The antibody covered a mostly helical surface of its target, a four helix bundle protein from a Patescibacteria bacterium. Segments near the two ends of the target chain formed this surface, which combined a patch of hydrophobic side chains with polar and charged ones, including several lysines.

Target sequence: MKYHEHYSYQIGYKLSNIIWKIVKKWDYFSQDTIGKQLVRSIDAISSNIAEGWHRYYKKDKILFFNYSRSSFYESLDFINKAINRNLITKEESQIIQNLIREFPKSMNGLIKGTKENLKK

Starting antibody Fv: VH: QVQLVQSGAEVKKPGSSVKVSCKASGGIFSYYTFSWVRQAPGQGLEWMGGINVLLGFTNYAQKFQGRVTITADESTSTAYMELSSLRSEDTAVYYCARGHLYDDDSSEYSYYALDIWGQGTTVTVSS VL: QSALTQPASVSASPGQSITISCTGTSSDMGDDDDVSWYQQHPGKAPKLLIFDASKRPSGVSHRFSGSKSGNTASLTISGLQAEDEADYYCASYLSGAAYVFGTGTKVTVL

Structure prediction before any mutation:
Amino acid sequence: MKYHEHYSYQIGYKLSNIIWKIVKKWDYFSQDTIGKQLVRSIDAISSNIAEGWHRYYKKDKILFFNYSRSSFYESLDFINKAINRNLITKEESQIIQNLIREFPKSMNGLIKGTKENLKK
Amino acid sequence: QVQLVQSGAEVKKPGSSVKVSCKASGGIFSYYTFSWVRQAPGQGLEWMGGINVLLGFTNYAQKFQGRVTITADESTSTAYMELSSLRSEDTAVYYCARGHLYDDDSSEYSYYALDIWGQGTTVTVSS
Amino acid sequence: QSALTQPASVSASPGQSITISCTGTSSDMGDDDDVSWYQQHPGKAPKLLIFDASKRPSGVSHRFSGSKSGNTASLTISGLQAEDEADYYCASYLSGAAYVFGTGTKVTVL
Repeated sequence: MKYHEHYSYQIGYKLSNIIWKIVKKWDYFSQDTIGKQLVRSIDAISSNIAEGWHRYYKKDKILFFNYSRSSFYESLDFINKAINRNLITKEESQIIQNLIREFPKSMNGLIKGTKENLKK
Repeated sequence: QVQLVQSGAEVKKPGSSVKVSCKASGGIFSYYTFSWVRQAPGQGLEWMGGINVLLGFTNYAQKFQGRVTITADESTSTAYMELSSLRSEDTAVYYCARGHLYDDDSSEYSYYALDIWGQGTTVTVSS
Repeated sequence: QSALTQPASVSASPGQSITISCTGTSSDMGDDDDVSWYQQHPGKAPKLLIFDASKRPSGVSHRFSGSKSGNTASLTISGLQAEDEADYYCASYLSGAAYVFGTGTKVTVL
């Protein structure tokens, strides 16, 4: 299995593309403040999975998967702020929520599987 | 009103393939997962596989890996299951069922449960 | 094959209560409450009775209740009625649109 085939990666990658399309529609002030931070944190979800997947040692893999999970929750905080500032529509929020709900269980499974199935 | 309407009964020869359709009405098709669950005569429910429509992500039970293909067509709100290399033990009723993953906050929705089921499609494999 | 273990059959008289167990591995049942229960009458499609281990969808009788402890979920039918005679299945959600089903329990009302 390749890193981009894992469910956690596909969720993160899809979120990255959705958030990019949303933030591109914002006014410059919103893009330059919360938009920059949200795009950075949402892109880190999938990129940290890619990095952790290609680390040799179990400890390093788990570290980067934890970074992915942390970036996910940071992104949720920015998304909530964007919603409260009327930067994300109801329709956009519904699509985001479908993906958000799936990520924790998938990532926790990846971390657990890494702990249990690797020797080093 | 939410419904899953499946294609009609089929009689197949061993070694052939069958493709069953499941048309969803009501709701937004990409908000759901769809599972295929079969039931041989006098037997229990057996999960075959499922698809997350928004991601196009499929998952298959190990028993069916390599023989089953699950797809979804958003333009027609239809999920499909194709089972190849049919054997007599594949004679069963094939159900599609909808999984709800959307969190509509403050509500007690059927998250991670198969809340709507199709009527079933009987597939008979005989020579 | 990985299936959740249920008793093959349970019977009781009208008005009594029954409990159906559903046991899996820690991988299949885990720490999450992602267990659902389904009722199936002969010749009919399954119907959702319980989700999130203990919650009832709208329109499902209060006579049906669910719980989960460790790797075992339970469905209780109180005040048993003739229409409760059916097959009952548990299922657990495993992420990625994947489920594992129980072996099924035939409930007979005497």

Residues are numbered sequentially along each chain, not by an antibody convention. All structures and changes in binding were computational predictions, and none was measured in the lab. Each trial made one mutation in the baseline, meaning the best design up to that point.

## Trial 1: light-chain D34R

Light-chain Asp34, in CDR-L1, formed a salt bridge with target Lys105. With arginine in its place, the design scored far below the baseline and was discarded. The complex could not be modelled reliably, but the likely problem was the charge reversal, which would turn attraction to the lysine into repulsion.

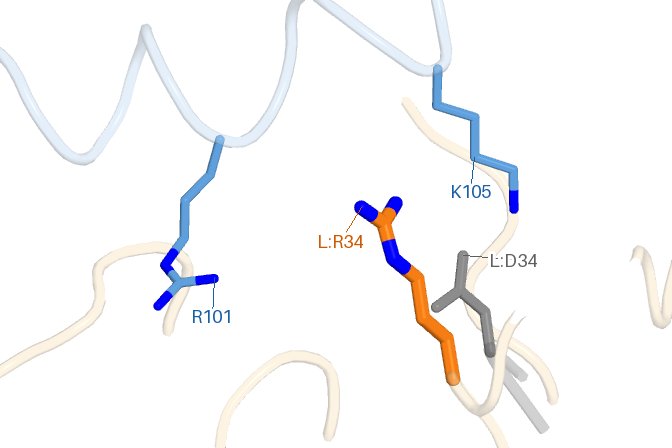
Light-chain D34R, with the old side chain in gray, the new one in orange, and target Arg101 and Lys105 in blue. In every panel, a dashed line is a polar contact in that particular model; the discussion ignores those that don't recur across predictions.

## Trial 2: heavy-chain S30R

Arginine replaced heavy-chain Ser30, a CDR-H1 residue with no consistent target contact. The variant scored below the baseline, so serine stayed. The arginine only grazed target Ile95, a poor partner for a charged group, while heavy-chain Tyr111 gained a hydrogen bond to target Arg101. These contacts did not clearly explain the decline.

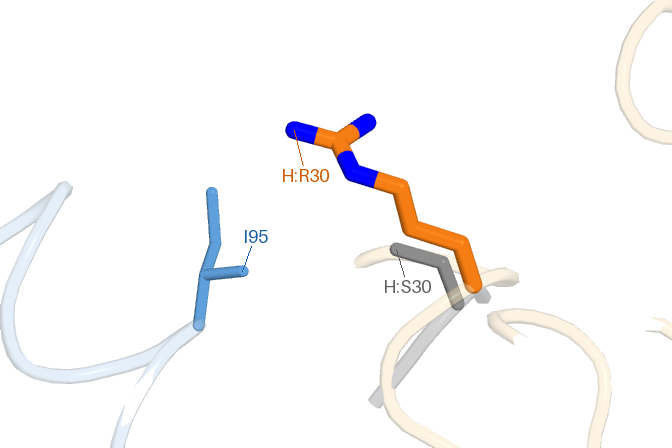
Heavy-chain S30R beside target Ile95.

## Trial 3: light-chain L94Y

In CDR-L3, light-chain Leu94 made glancing contact with target Lys105. Its tyrosine variant scored far below the baseline and was dropped. No dependable structure emerged, leaving open whether the larger ring had disturbed the loop.

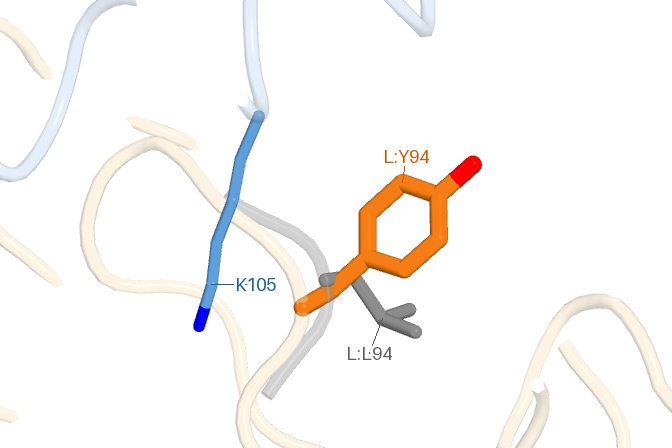
Light-chain L94Y with target Lys105.

## Trial 4: light-chain S95R

The adjacent residue, light-chain Ser95, rested against target Lys105 and was changed to arginine. This design scored far below the baseline and was set aside. Its placement on the target was uncertain, although a long, positive side chain would plausibly both crowd and repel the lysine.

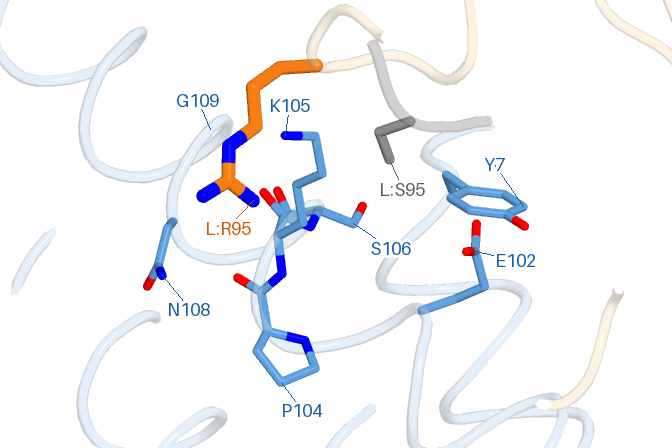
Light-chain S95R laid onto the earlier design's pose, among target residues including Tyr7, Glu102 and Lys105.

## Trial 5: heavy-chain L54Y

Heavy-chain Leu54, in CDR-H2, lay against target Lys14 and Leu99. Tyrosine here scored far below the baseline, and leucine was retained. The prediction was too uncertain to supply new contacts. Leucine can nestle against another leucine and the hydrocarbon stem of a lysine, and a flat ring with a polar group may have fitted that space poorly.

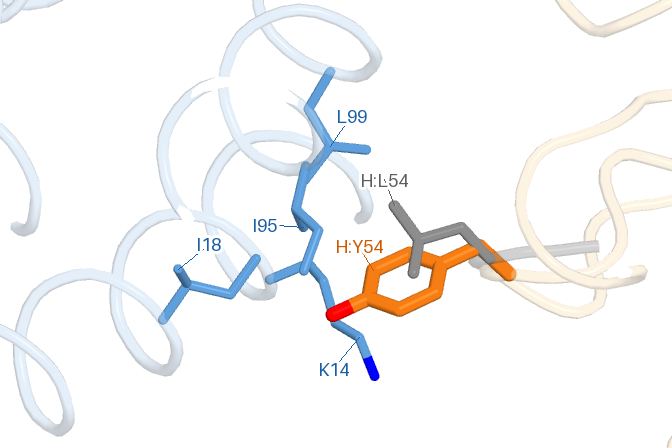
Heavy-chain L54Y with target Lys14, Ile18, Ile95 and Leu99.

## Trial 6: heavy-chain Y112S

Serine replaced heavy-chain Tyr112 of CDR-H3, which hydrogen-bonded to the backbone of target Arg101. The result was about level with the baseline, and the mutation was not adopted. Serine made no lasting contact, but heavy-chain Tyr111 now leaned on target Glu102, perhaps making up for the lost bond.

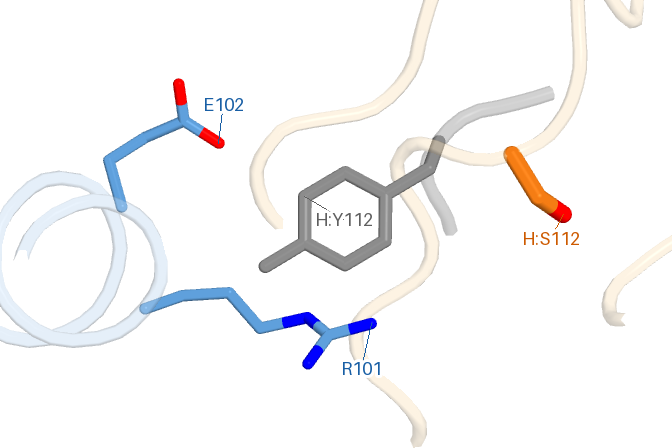
Heavy-chain Y112S near target Arg101 and Glu102.

## Trial 7: heavy-chain F57W

Heavy-chain Phe57, in CDR-H2, sat against target Tyr7 and Gln10. Enlarging it to tryptophan gave a design that scored far below the baseline and was rejected. Without a trustworthy model of the complex, one could only infer that the site lacked room for a double ring.

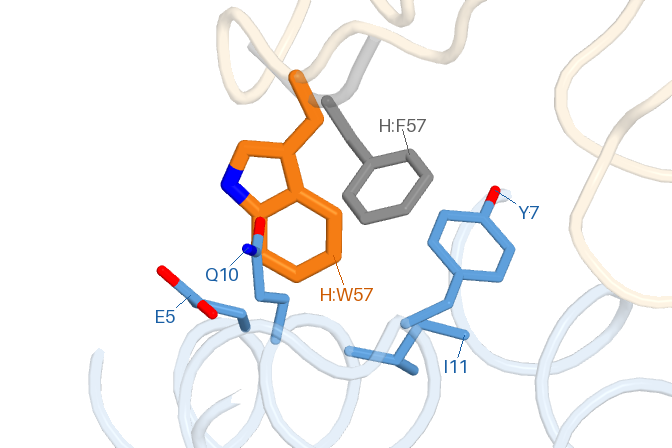
Heavy-chain F57W laid onto the earlier design's pose, with target Glu5, Tyr7, Gln10 and Ile11.

## Trial 8: heavy-chain Y102W

In CDR-H3, heavy-chain Tyr102 hydrogen-bonded to target Gln94 and lay along both Gln94 and Asn98. The tryptophan variant scored below the baseline and was not kept. Its ring met target Gln94 and Gln97, but the hydrogen bond and the Asn98 contact were gone. Tyrosine seemed the better match for these amide side chains.

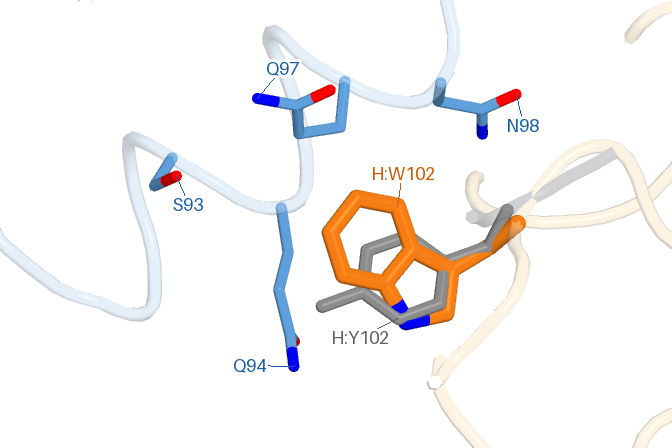
Heavy-chain Y102W with target Ser93, Gln94, Gln97 and Asn98.

## Trial 9: heavy-chain Y102F

Phenylalanine removed just the hydroxyl from heavy-chain Tyr102, the partner of target Gln94 and Asn98. It scored below the baseline, so tyrosine remained. The new ring only brushed target Gln94, Asn98 and Arg101. Both replacements had lost the hydrogen bond, suggesting that the hydroxyl helped to seat the ring in this baseline.

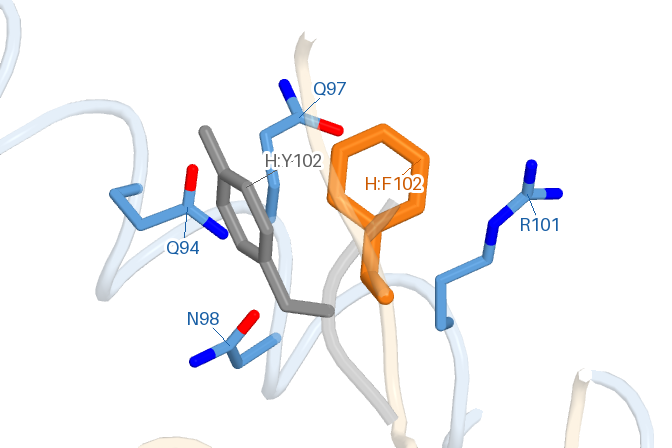
Heavy-chain Y102F with target Gln94, Gln97, Asn98 and Arg101.

## Trial 10: light-chain D32Y

Light-chain Asp32, in CDR-L1, was salt-bridged to target Lys105. With tyrosine there, the design scored above the baseline and took its place. The ring lay against Lys105 and the residue hydrogen-bonded to target Asn108, while heavy-chain Tyr111 lost its packing against target Arg101. Light-chain Asp34 was still available to balance the lysine's charge, so the new contacts were probably worth more than an additional salt bridge.

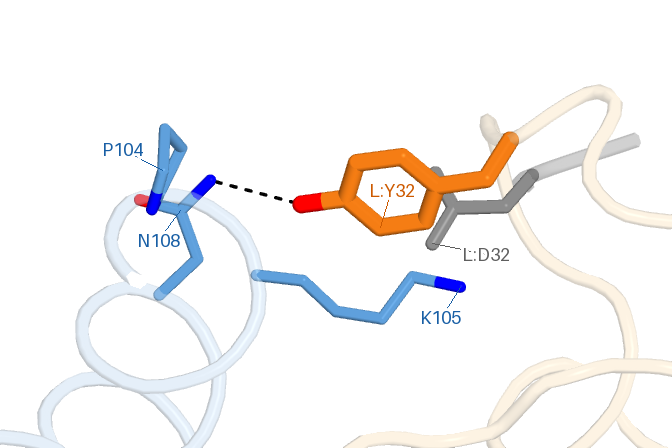
Light-chain D32Y with target Pro104, Lys105 and Asn108.

## Trial 11: heavy-chain L54H

Histidine replaced heavy-chain Leu54, which still touched target Lys14 and Leu99. The variant scored far below the baseline and was abandoned. As with tyrosine, no reliable arrangement was predicted. Together, the two trials suggested that this spot preferred a branched aliphatic side chain to a ring bearing polar atoms.

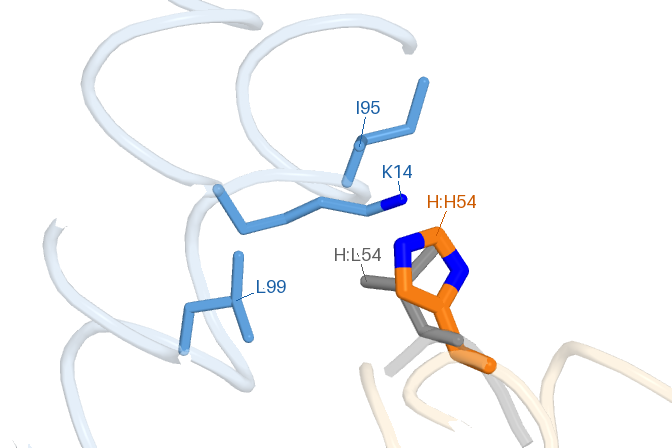
Heavy-chain L54H with target Lys14, Ile95 and Leu99.

## Trial 12: heavy-chain L101G

Heavy-chain Leu101, in CDR-H3, pressed against target Glu102, and mutation to glycine removed its side chain. Scoring above the baseline, this design was carried forward. Glycine had no persistent contact, and packing against target Arg101 passed from heavy-chain Tyr112 to Tyr111. The contacts alone did not account for the gain. Possibly the loop settled more freely, or the glutamate was better off without a hydrophobic neighbour.

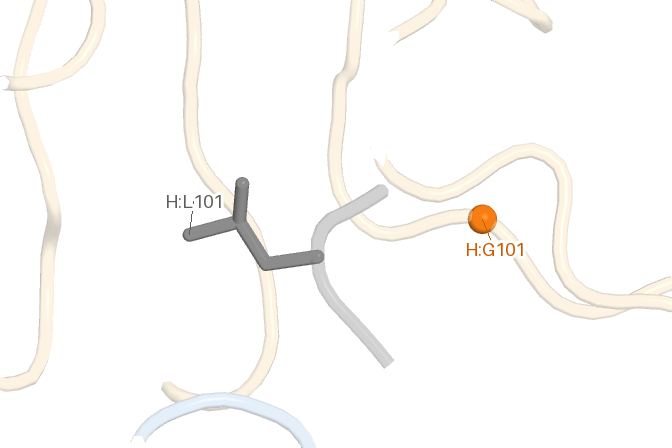
Heavy-chain L101G, with the old binder laid onto the new pose and no target residue near enough to draw.

## Trial 13: heavy-chain D104Y

Further along CDR-H3, heavy-chain Asp104 had no regular partner on the target. Tyrosine at this position scored above the baseline and was kept. It rested on target Lys90 and Gln94. The backbones of heavy-chain Gly101 and Tyr102 gained hydrogen bonds to target Arg101 and Asn98, respectively, and heavy-chain Tyr112 took back the Arg101 packing from Tyr111. The ring probably gave the loop an extra foothold that settled it along the helix.

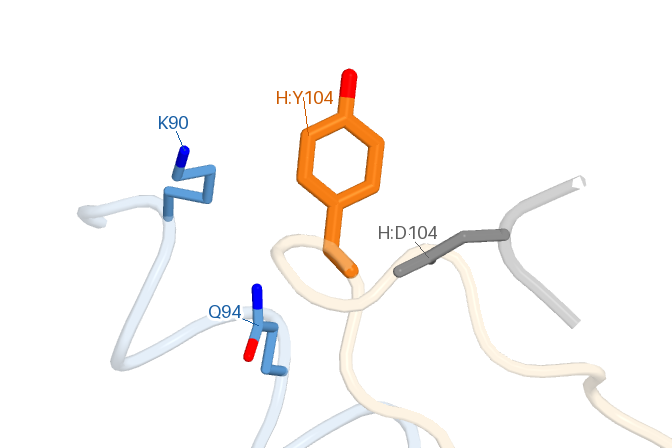
Heavy-chain D104Y beside target Lys90 and Gln94, with the old binder laid onto the new pose.

## Trial 14: light-chain G96Y

Light-chain Gly96, in CDR-L3, lightly contacted target Tyr7 and Glu102. Changed to tyrosine, it scored far below the baseline, so glycine was retained. The tyrosine lay against target His6, Tyr7 and Ser106 and hydrogen-bonded to His6 and the Ser106 backbone. Heavy-chain Tyr31, Leu55 and Tyr111 also gained contacts. However, heavy-chain Phe57 lost touch with target Gln10, and heavy-chain Gly101 lost its bond to target Arg101. The added bulk may have strained the loop or shifted the interface, outweighing the new contacts.

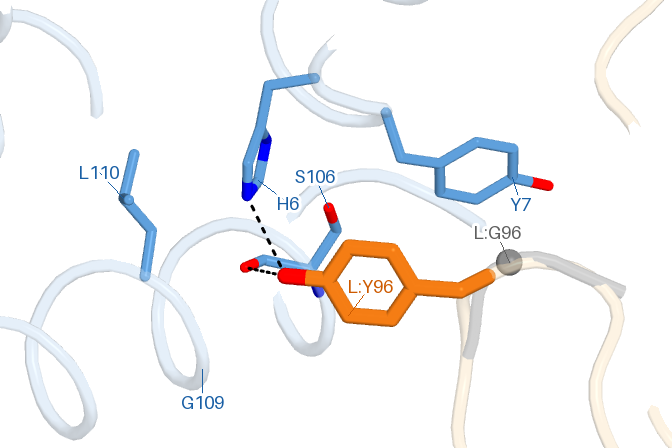
Light-chain G96Y among target residues including His6, Tyr7 and Ser106.

## The resulting design

The best design came from trial 13 and combined light-chain D32Y with heavy-chain L101G and D104Y. It scored far above the starting antibody, and its interface was predicted with confidence.

Final sequence: VH: QVQLVQSGAEVKKPGSSVKVSCKASGGIFSYYTFSWVRQAPGQGLEWMGGINVLLGFTNYAQKFQGRVTITADESTSTAYMELSSLRSEDTAVYYCARGHGYDYDSSEYSYYALDIWGQGTTVTVSS VL: QSALTQPASVSASPGQSITISCTGTSSDMGDYDDVSWYQQHPGKAPKLLIFDASKRPSGVSHRFSGSKSGNTASLTISGLQAEDEADYYCASYLSGAAYVFGTGTKVTVL

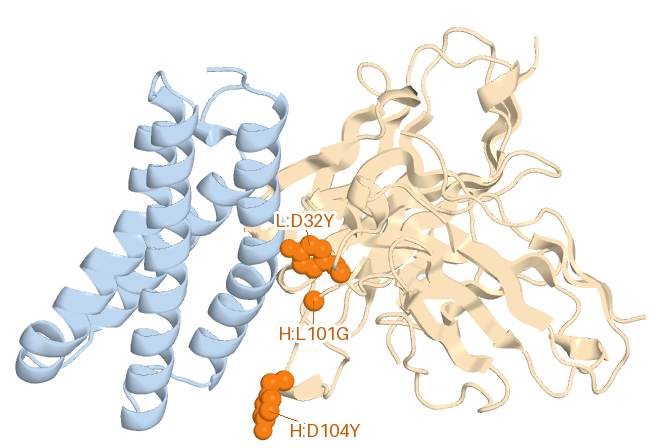
The whole final complex, with the target pale blue, the binder pale orange and the side chains that differ from the start as orange spheres.

## What the predictions favored

At the hydrophobic patch around target Tyr7, Ile11, Ile95 and Leu99, the predictions favored the original CDR-H2. Heavy-chain Leu54, Leu55 and Phe57 supplied the packing, and heavy-chain Asn52 hydrogen-bonded to target Tyr7, although positions 52 and 55 were never varied.

Along the target helix from Lys90 to Glu102, they favored glycine at heavy-chain position 101 and tyrosines at 102 and 104, supported by heavy-chain Tyr31. In the final model, heavy-chain Tyr102 still lay against target Gln94 but no longer hydrogen-bonded to it. Heavy-chain His100, Asp105, Ser110 and Tyr112 and light-chain Tyr93 provided polar partners for the charged residues of this stretch.

Around target Lys105, the preferred light-chain arrangement was an acid at 34, a tyrosine at 32 and a small residue at 95. The changes to avoid were arginine beside that lysine or at heavy-chain 30, tyrosine at light-chain 94 or 96, polar rings at heavy-chain 54, a larger ring at heavy-chain 57, and tryptophan or phenylalanine at heavy-chain 102.